# Side-chain replacements in a nanobody against a Solitalea RES protein

The target is a RES superfamily protein from Solitalea.

Target sequence: MNIYRISRNPVINNASVEGRWNLGGSYVKYASESRALACMENLVHMGGILPSADYYLLTIELPANYSCLVLKEDQLPKNWRTNLYYTRRLGDDWYEANESLILQVPSCVMSDEYNFLIHAKHEQFQQVRFKTTPFAFDFRVF

Starting nanobody, numbered sequentially along the chain: EVQLVESGGGLVQAGGSLRLSCVASGINRRSYFNAWYRQPPGNERDWVATIFPRSISYADSVKGRFTVSRDNAKNTLYLQMNSLEPEDTATYYCWDLGHDIWGQGTLVTVSS

In silico complex, binder last:
């Protein structure tokens, strides 16, 4: 199964800054179920300004038997999109437990679509394969 | 087999108190967080509170009145409900993230 990350730094095994589902310093990276979603997840943080930096598409192949904890939207508080304290604590609990490679979470950007947190300290991480290709945003979306 | 069983529900007058219990079997309680939800009659299931390893988060409607605790030795999650109001009438459920399972629920009825 393939998941997708668009970023300036095509590395998935180092520490991250704080995100919606993680505390800062955690060894997690975000990917999306599709290239289109990965693109949208970047665009919402760009303020309509075409970046001058190079971006990369990381195509991430998960092992066939990957362990996954799936969060469904109906299992979250109704205000989960704005309750970052809650989502960060939930993600940190999953990270510290280290019982699955993947935490699959609802996208805040696109209803009924999912993002994937990849646990770089999980034993199955060694089975994750990646390839990196250059990525360019279409200038018309800015 | 992983199971959650809620108990301690019943009929109580407004202003009263009640303590709910959720006993887990076949579950590693340390791996994931647990939560209380409630479903008022004819309504959707609402979040009540979540216990994390180092903190607790409450819905605004229950802050200061409800207290969550966990006894890891007994695999039991508790909900202490004080200053109960008729609007707290619901079936109360516990939930375990790691196994994505719910208990059968326990009914709390608060009379005015």
């Amino acid at each position: 199964m393939n998941i997708y990350r668009i970023s300036r730094n095509p590395v998935i095994n180092n520490a991250s800054v704080e995100g919606r589902w993680n505390l800062g310093g955690s060894y997690v990276k975000y990917a999306s179920e599709s290239r289109a979603l990965a693109c949208m997840e970047n665009l919402v943080h760009m303020g309509g300004i075409l970046p001058s930096a190079d971006y990369y598409l990381l195509t991430i192949e998960l092992p066939a038997n990957y362990s996954c904890l799936v969060l469904k939207e109906d299992q979250l508080p109704k205000n989960w999109r704005t309750n970052l304290y809650y989502t960060r604590r939930l993600g940190d609990d999953w990270y510290e437990a280290n019982e699955s490679l993947i935490l699959q979470v609802p996208s805040c950007v696109m209803s009924d679509e999912y993002n994937f947190l990849i646990h770089a300290k999980h034993e199955q991480f060694q089975q994750v394969r990646f390839k990196t290709t250059p990525f360019a945003f279409d200038f018309r979306v800015f | 087999e992983v199971q959650l069983v809620e108990s301690g529900g019943g009929l109580v007058q407004a202003g009263g108190s009640l303590r709910l219990s959720c006993v887990a079997s076949g579950i590693n309680r340390r791996s994931y967080f647990n939560a209380w939800y409630r479903q008022p009659p004819g309504n959707e299931r609402d979040w009540v509170a979540t216990i994390f390893p180092r903190s607790i988060s409450y819905a605004d409607s229950v802050k200061g009145r409800f207290t969550v605790s966990r006894d890891n030795a007994k695999n039991t999650l508790y909900l202490q409900m004080n200053s109960l109001e008729p609007e707290d009438t619901a079936t109360y459920y516990c939930w375990d993230l790691g196994h994505d399972i719910w208990g059968q629920g326990t009914l709390v009825t608060v009379s005015s």

All structures and effects described here come from a prediction model, not from measurement, and real binding may differ.

## S31→Y and T50→S

What happens when the nanobody's S31 becomes tyrosine and T50 becomes serine? S31, in CDR1, hydrogen-bonds to target E99, while T50, in CDR2, rests against target Y86 and hydrogen-bonds to it.

Predicted affinity rises sharply, and this variant becomes the reference. Y31 lies against target A97 and E99, the backbones of binder R30 and Y31 bond to E99, and S50 keeps both interactions with Y86. Binder R54 gains hydrogen bonds to target D92 and D93, while S55 and D100 lose theirs to target R89 and Q75. The ring's added surface plausibly helps, though neither replacement is tested alone.

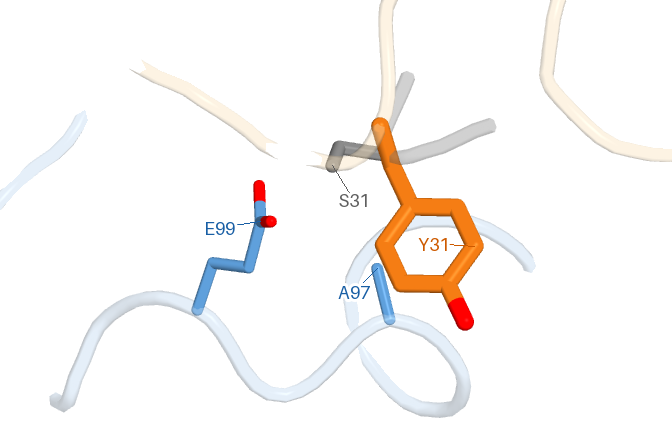
S31→Y beside target A97 and E99, with the old side chain gray, the new one orange and target residues blue. Each close-up shows one of several predicted models, with close polar atoms joined by dashes; the text follows the consensus of the predictions, so the two can differ.

## F52→R and D100→L

Can arginine stand in for F52, and leucine for D100? F52, in CDR2, nestles against target Y86, L90 and D93. D100, in CDR3, forms a salt bridge with target K72.

The pair is predicted to destabilize the complex greatly, and no reliable binding arrangement emerges. Arginine may suit the partly hydrophobic patch poorly, and leucine offers K72 no polar partner.

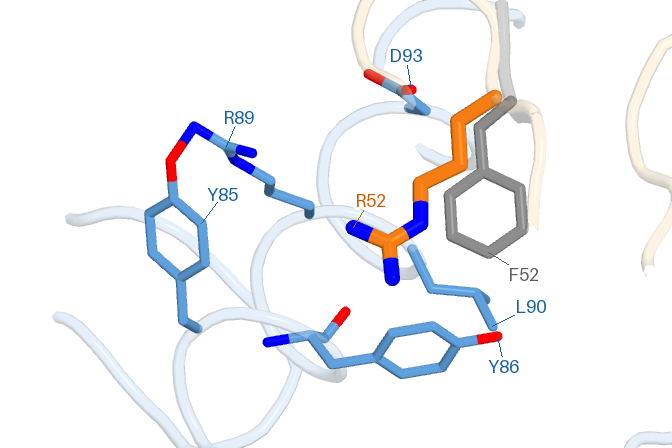
F52→R laid onto the reference's pose, with target Y85, Y86, R89, L90 and D93.

## S50→F and S57→H

Is there room for rings at these CDR2 positions? Both serines touch target Y86, and S50 also hydrogen-bonds to it.

Predicted affinity falls steeply, and the model cannot place the nanobody with confidence. Phenylalanine lacks the hydroxyl that threonine and serine offer Y86, and two added rings may crowd that residue.

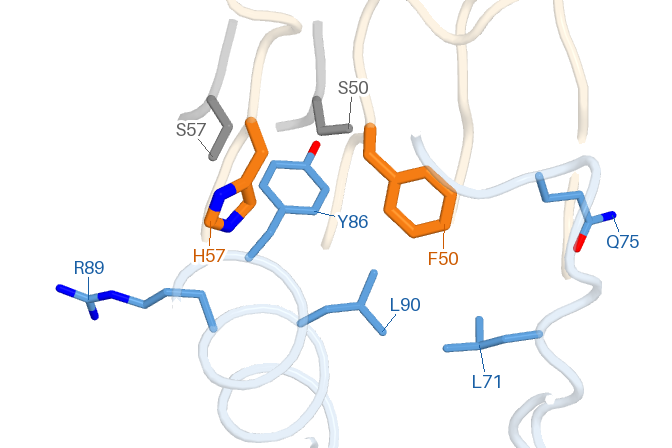
S50→F and S57→H with target L71, Q75, Y86, R89 and L90.

## S57→A and D100→P

What about alanine at 57, where serine touches target Y86, and proline at 100, where aspartate pairs with target K72?

The combination is computed to be strongly unfavorable. A57 still meets Y86, but P100 only grazes target K72 and Q75. Hydrogen bonds from binder R54 to target D92 and from the H99 backbone to target Q75 disappear. Proline removes the salt bridge and may distort CDR3, making it the likelier cause.

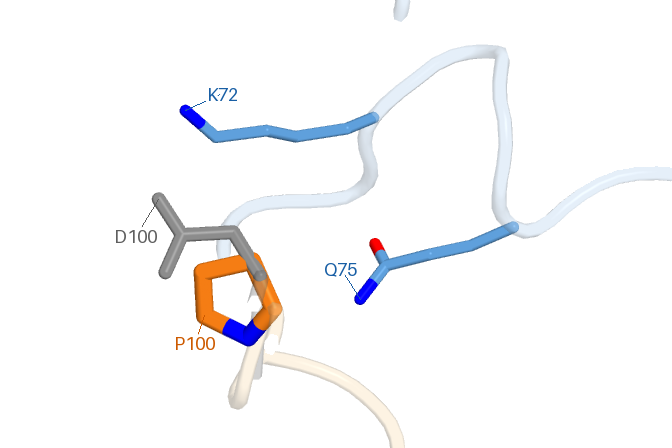
D100→P beside target K72 and Q75.

## R29→F and F52→N

How does the nanobody fare with a ring added at 29 and one removed at 52? R29, in CDR1, just brushes target L69 and E99, whereas F52 sits against target Y86, L90 and D93.

Predicted affinity drops far below the reference, with no dependable pose. Small, polar asparagine probably cannot cover the surface that F52 does, although F29 may contribute too.

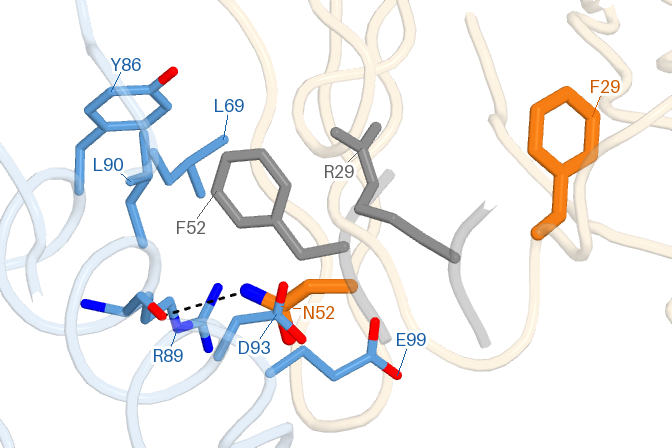
F52→N and R29→F with target L69, Y86, R89, L90, D93 and E99.

## S57→F and W95→T

What if position 57 grows while position 95 shrinks? S57 touches target Y86, and W95, in CDR3, leans on target L71 and Q75.

This variant is predicted to stabilize the complex and becomes the new reference. F57 spreads across target Y85, Y86 and R89, and T95 hydrogen-bonds to Q75. Binder F33 now reaches target L69 and L90, and the S55 backbone bonds to target D93. Some packing by binder R54, S55 and L97 is lost. Broader coverage of the target helix and a polar partner for Q75 could both contribute.

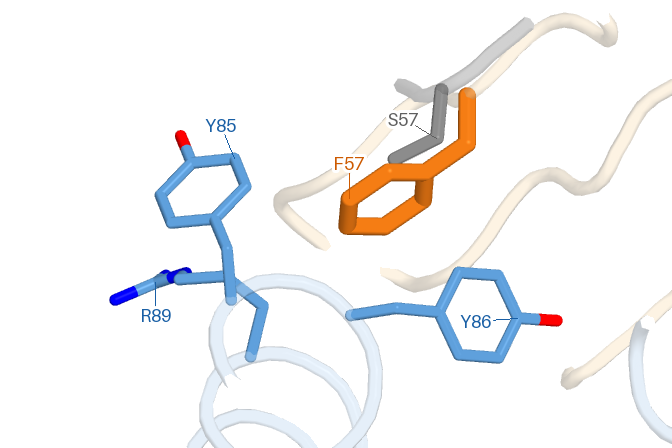
S57→F beside target Y85, Y86 and R89.

## S55→D and G98→R

Do charges suit positions 55 and 98? S55, in CDR2, hydrogen-bonds to target R89 and D93, while G98, in CDR3, scarcely reaches target L69.

The computed effect is heavily unfavorable. D55 forms a salt bridge with R89 but also sits near the negative D93. R98 rests on L69, and binder R30 loses its backbone bond to target E99. Neutral serine can partner both charges, whereas aspartate probably repels one.

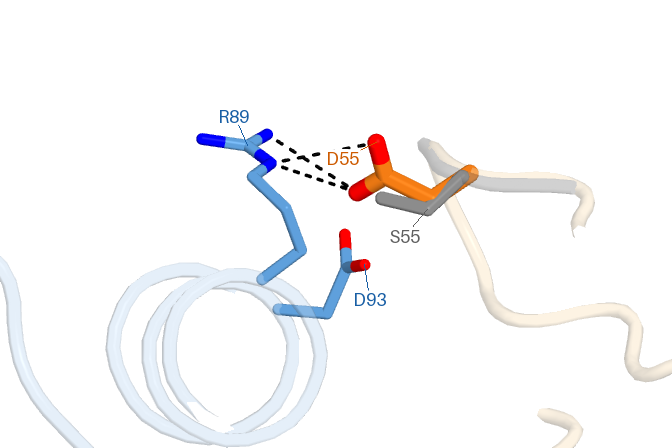
S55→D beside target R89 and D93.

## F52→Y and G98→R

How does arginine at 98 do alongside tyrosine at 52? F52 contacts target Y86, L90 and D93, and G98 lies at the edge of target L69.

A large fall in affinity is predicted, and the nanobody's placement becomes uncertain. Tyrosine adds only a hydroxyl, but there are no trustworthy contacts to show whether it or the arginine is responsible.

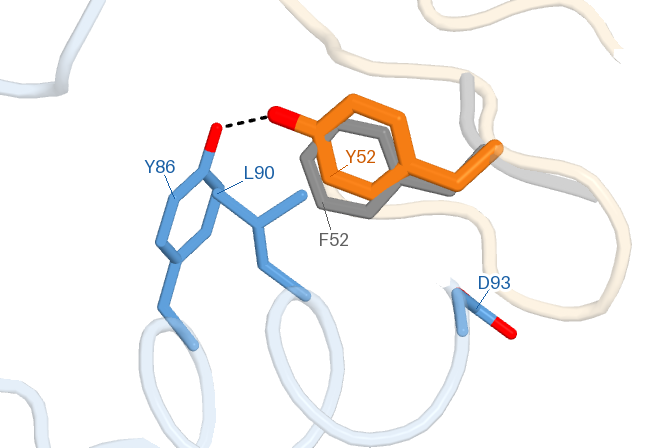
F52→Y with target Y86, L90 and D93.

## F52→Y and P53→K

And if that tyrosine comes with a lysine next door? In CDR2, P53 touches target D93, which F52 also contacts along with Y86 and L90.

These replacements are predicted to destabilize the complex severely, again without a credible pose. Proline restricts the backbone, so losing it may loosen the loop that presents residue 52.

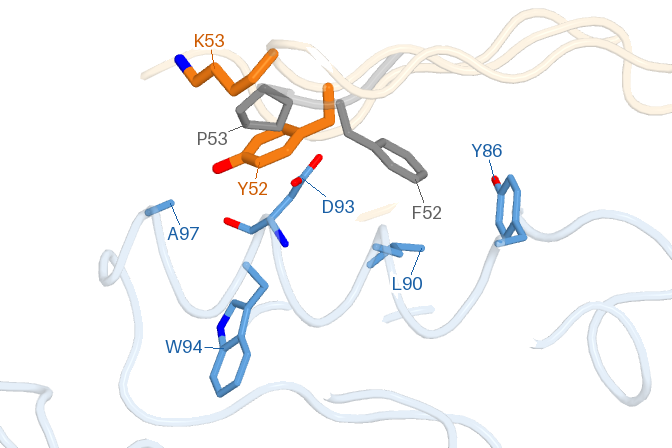
F52→Y and P53→K laid onto the reference's pose, with target Y86, L90, D93, W94 and A97.

## N28→I and F52→Y

What does Y52 do when its partner replacement lies away from the contacts? N28, in CDR1, has no lasting contact with the target, while F52 meets target Y86, L90 and D93.

Predicted affinity falls a long way. I28 also stays clear of the target. Y52 keeps phenylalanine's neighbors and adds a hydrogen bond to Y86, while the binder's S55 backbone loses its bond to D93. These contacts hardly explain so large a drop, but three different pairings now cast suspicion on the tyrosine.

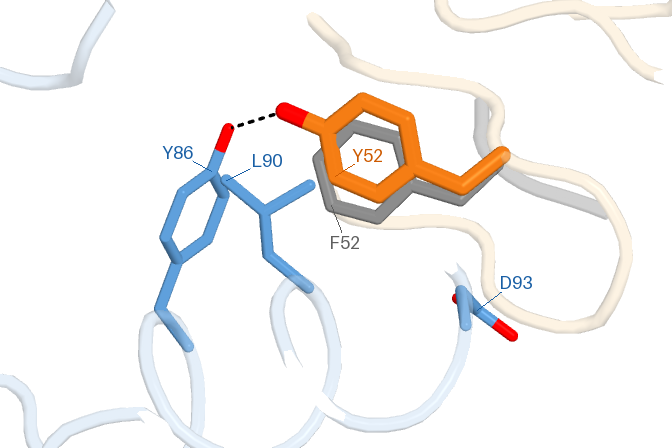
F52→Y next to target Y86, L90 and D93.

## Y31→N and P53→K

Can two polar residues take over from Y31 and P53? Y31 covers target A97 and E99, with a backbone bond to E99, and P53 rests on target D93.

The variant is computed to be far less favorable. N31 makes no steady contact, and binder R30 loses its bond to E99. K53 touches A97 and binder Y32 meets E99, but these apparently cannot make up for the lost tyrosine and proline.

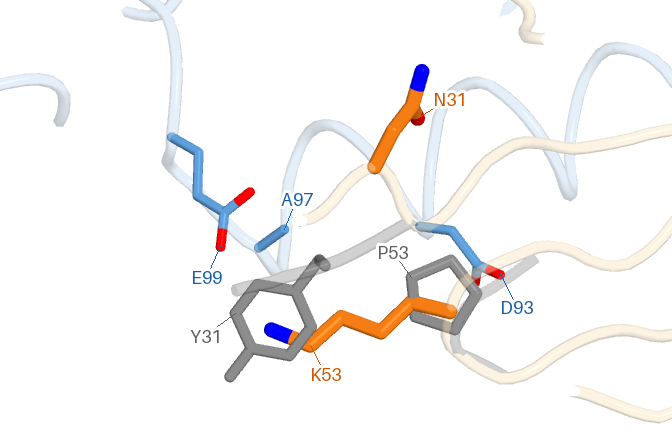
P53→K and Y31→N with target D93, A97 and E99.

## F52→W and F57→Y

Are other aromatics interchangeable with the CDR2 phenylalanines? F52 lies against target Y86, L90 and D93, and F57 against target Y85, Y86 and R89.

The swap is predicted to be strongly destabilizing. Both new rings keep the same neighbors, though binder P53 loses touch with D93. The bulkier tryptophan may nudge the loop, but the contacts leave the size of the loss unexplained.

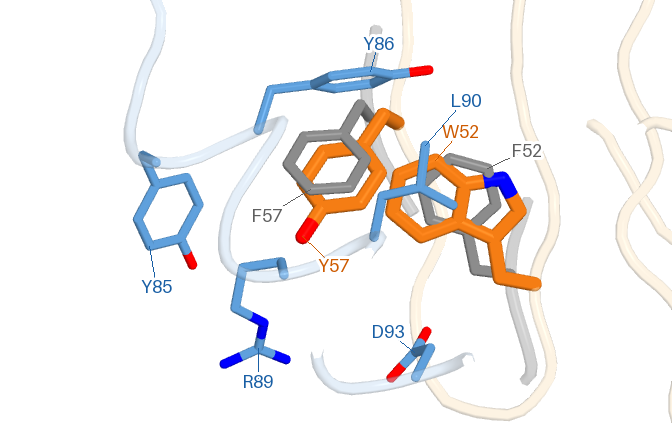
F52→W and F57→Y with target Y85, Y86, R89, L90 and D93.

## P53→K and G98→R

How does the acidic part of the target respond to two more positive charges? P53 touches target D93, and G98 only skims target L69.

Predicted affinity falls sharply. The K53 backbone bonds to D93, R98 meets L69 and forms a salt bridge with target E99, and binder D100 bonds to target Q75. However, binder R30 and S55 lose their backbone bonds to E99 and D93, and R54 leaves target E96. The new interactions seem to come at the expense of established ones.

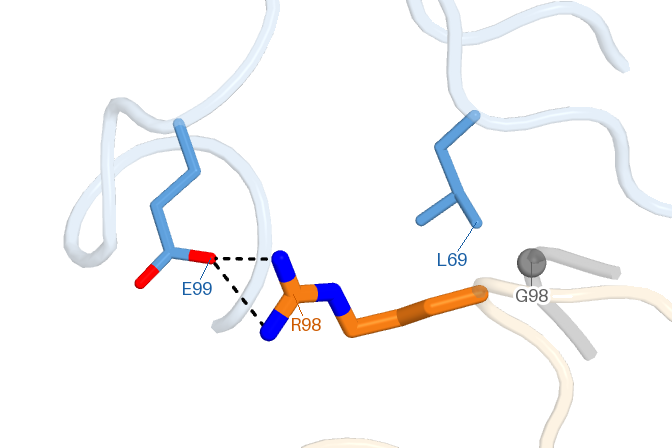
G98→R beside target L69 and E99.

## G98→R and D100→N

What if R98 is paired with asparagine at 100? G98 has little contact with target L69. In the current reference, D100 rests against target K72, close to the like-charged D74.

Predicted affinity is essentially unchanged, so the reference stays. R98 again touches L69 and pairs with target E99. N100 keeps the K72 contact and hydrogen-bonds to target Q75 and the V70 backbone, while binder S55 loses its backbone bond to target D93. Either R98 is tolerable and its earlier partners caused those losses, or N100 offsets its cost.

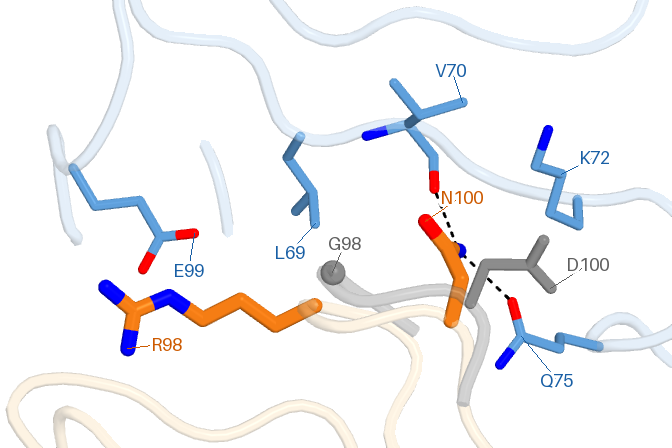
D100→N and G98→R with target L69, V70, K72, Q75 and E99.

## R29→K and L97→I

Do two conservative replacements matter? R29 lightly touches target L69 and E99, and L97, in CDR3, sits against target L71 and Q75.

The computed effect is about neutral, and neither is carried forward. K29 has no steady contact and I97 keeps only Q75, while binder F52 and R54 gain contacts with target R89 and D93. Small losses and gains may cancel.

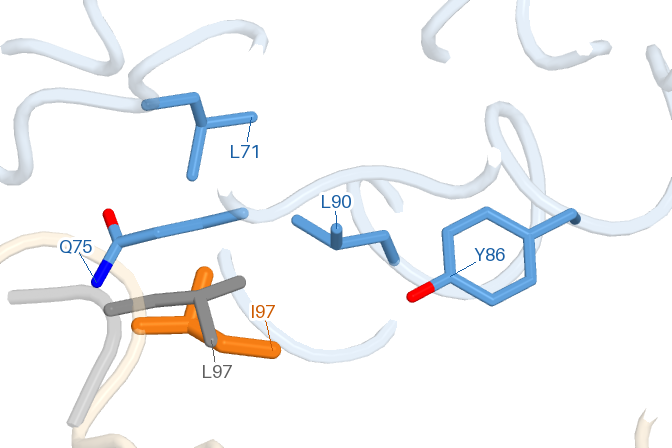
L97→I with target L71, Q75, Y86 and L90.

## What this target wants from a binder

The best design carries S31→Y, T50→S, S57→F and W95→T. Its interface is modelled with confidence, and its predicted affinity is far above the starting nanobody's.

Final sequence: EVQLVESGGGLVQAGGSLRLSCVASGINRRYYFNAWYRQPPGNERDWVASIFPRSIFYADSVKGRFTVSRDNAKNTLYLQMNSLEPEDTATYYCTDLGHDIWGQGTLVTVSS

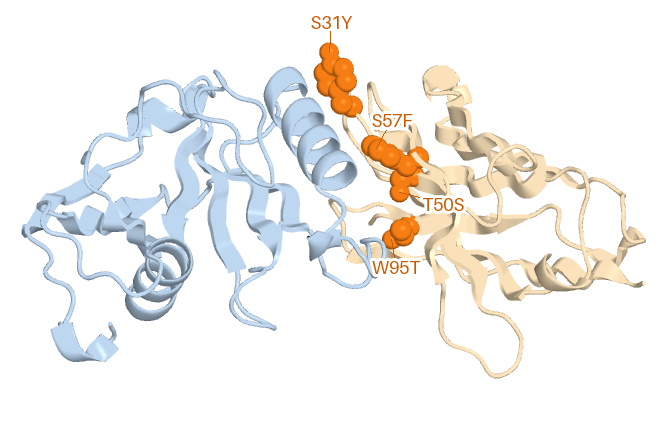
The final complex, with the target pale blue, the binder pale orange and side chains that differ from the start as orange spheres.

The predictions favor aromatic cover over the target's helical surface: binder F52 against Y86, L90 and D93, F57 against Y85, Y86 and R89, and Y31 against A97 and E99. Binder F33 and W47 extend that cover. Between the rings, they favor small hydroxyl side chains, with S50 bonding to target Y86 and S55 to target R89 and D93, and they favor keeping P53.

Along the target's loop, the favored partners are mostly polar. Binder Y37 and T95 bond to Q75, framework E44 and D46 pair with K78, and position 100 accommodates aspartate or asparagine beside K72. Conservative changes at binder positions 29 and 97 appear tolerated.

Because every replacement comes in a pair, the warnings are inferences. The most consistent is to leave F52 alone, since every variant that changes it fares far worse in prediction, even with another aromatic. The predictions also discourage lysine at 53, a bulky ring at 50, an acid at 55 near target D93, and leucine or proline at 100.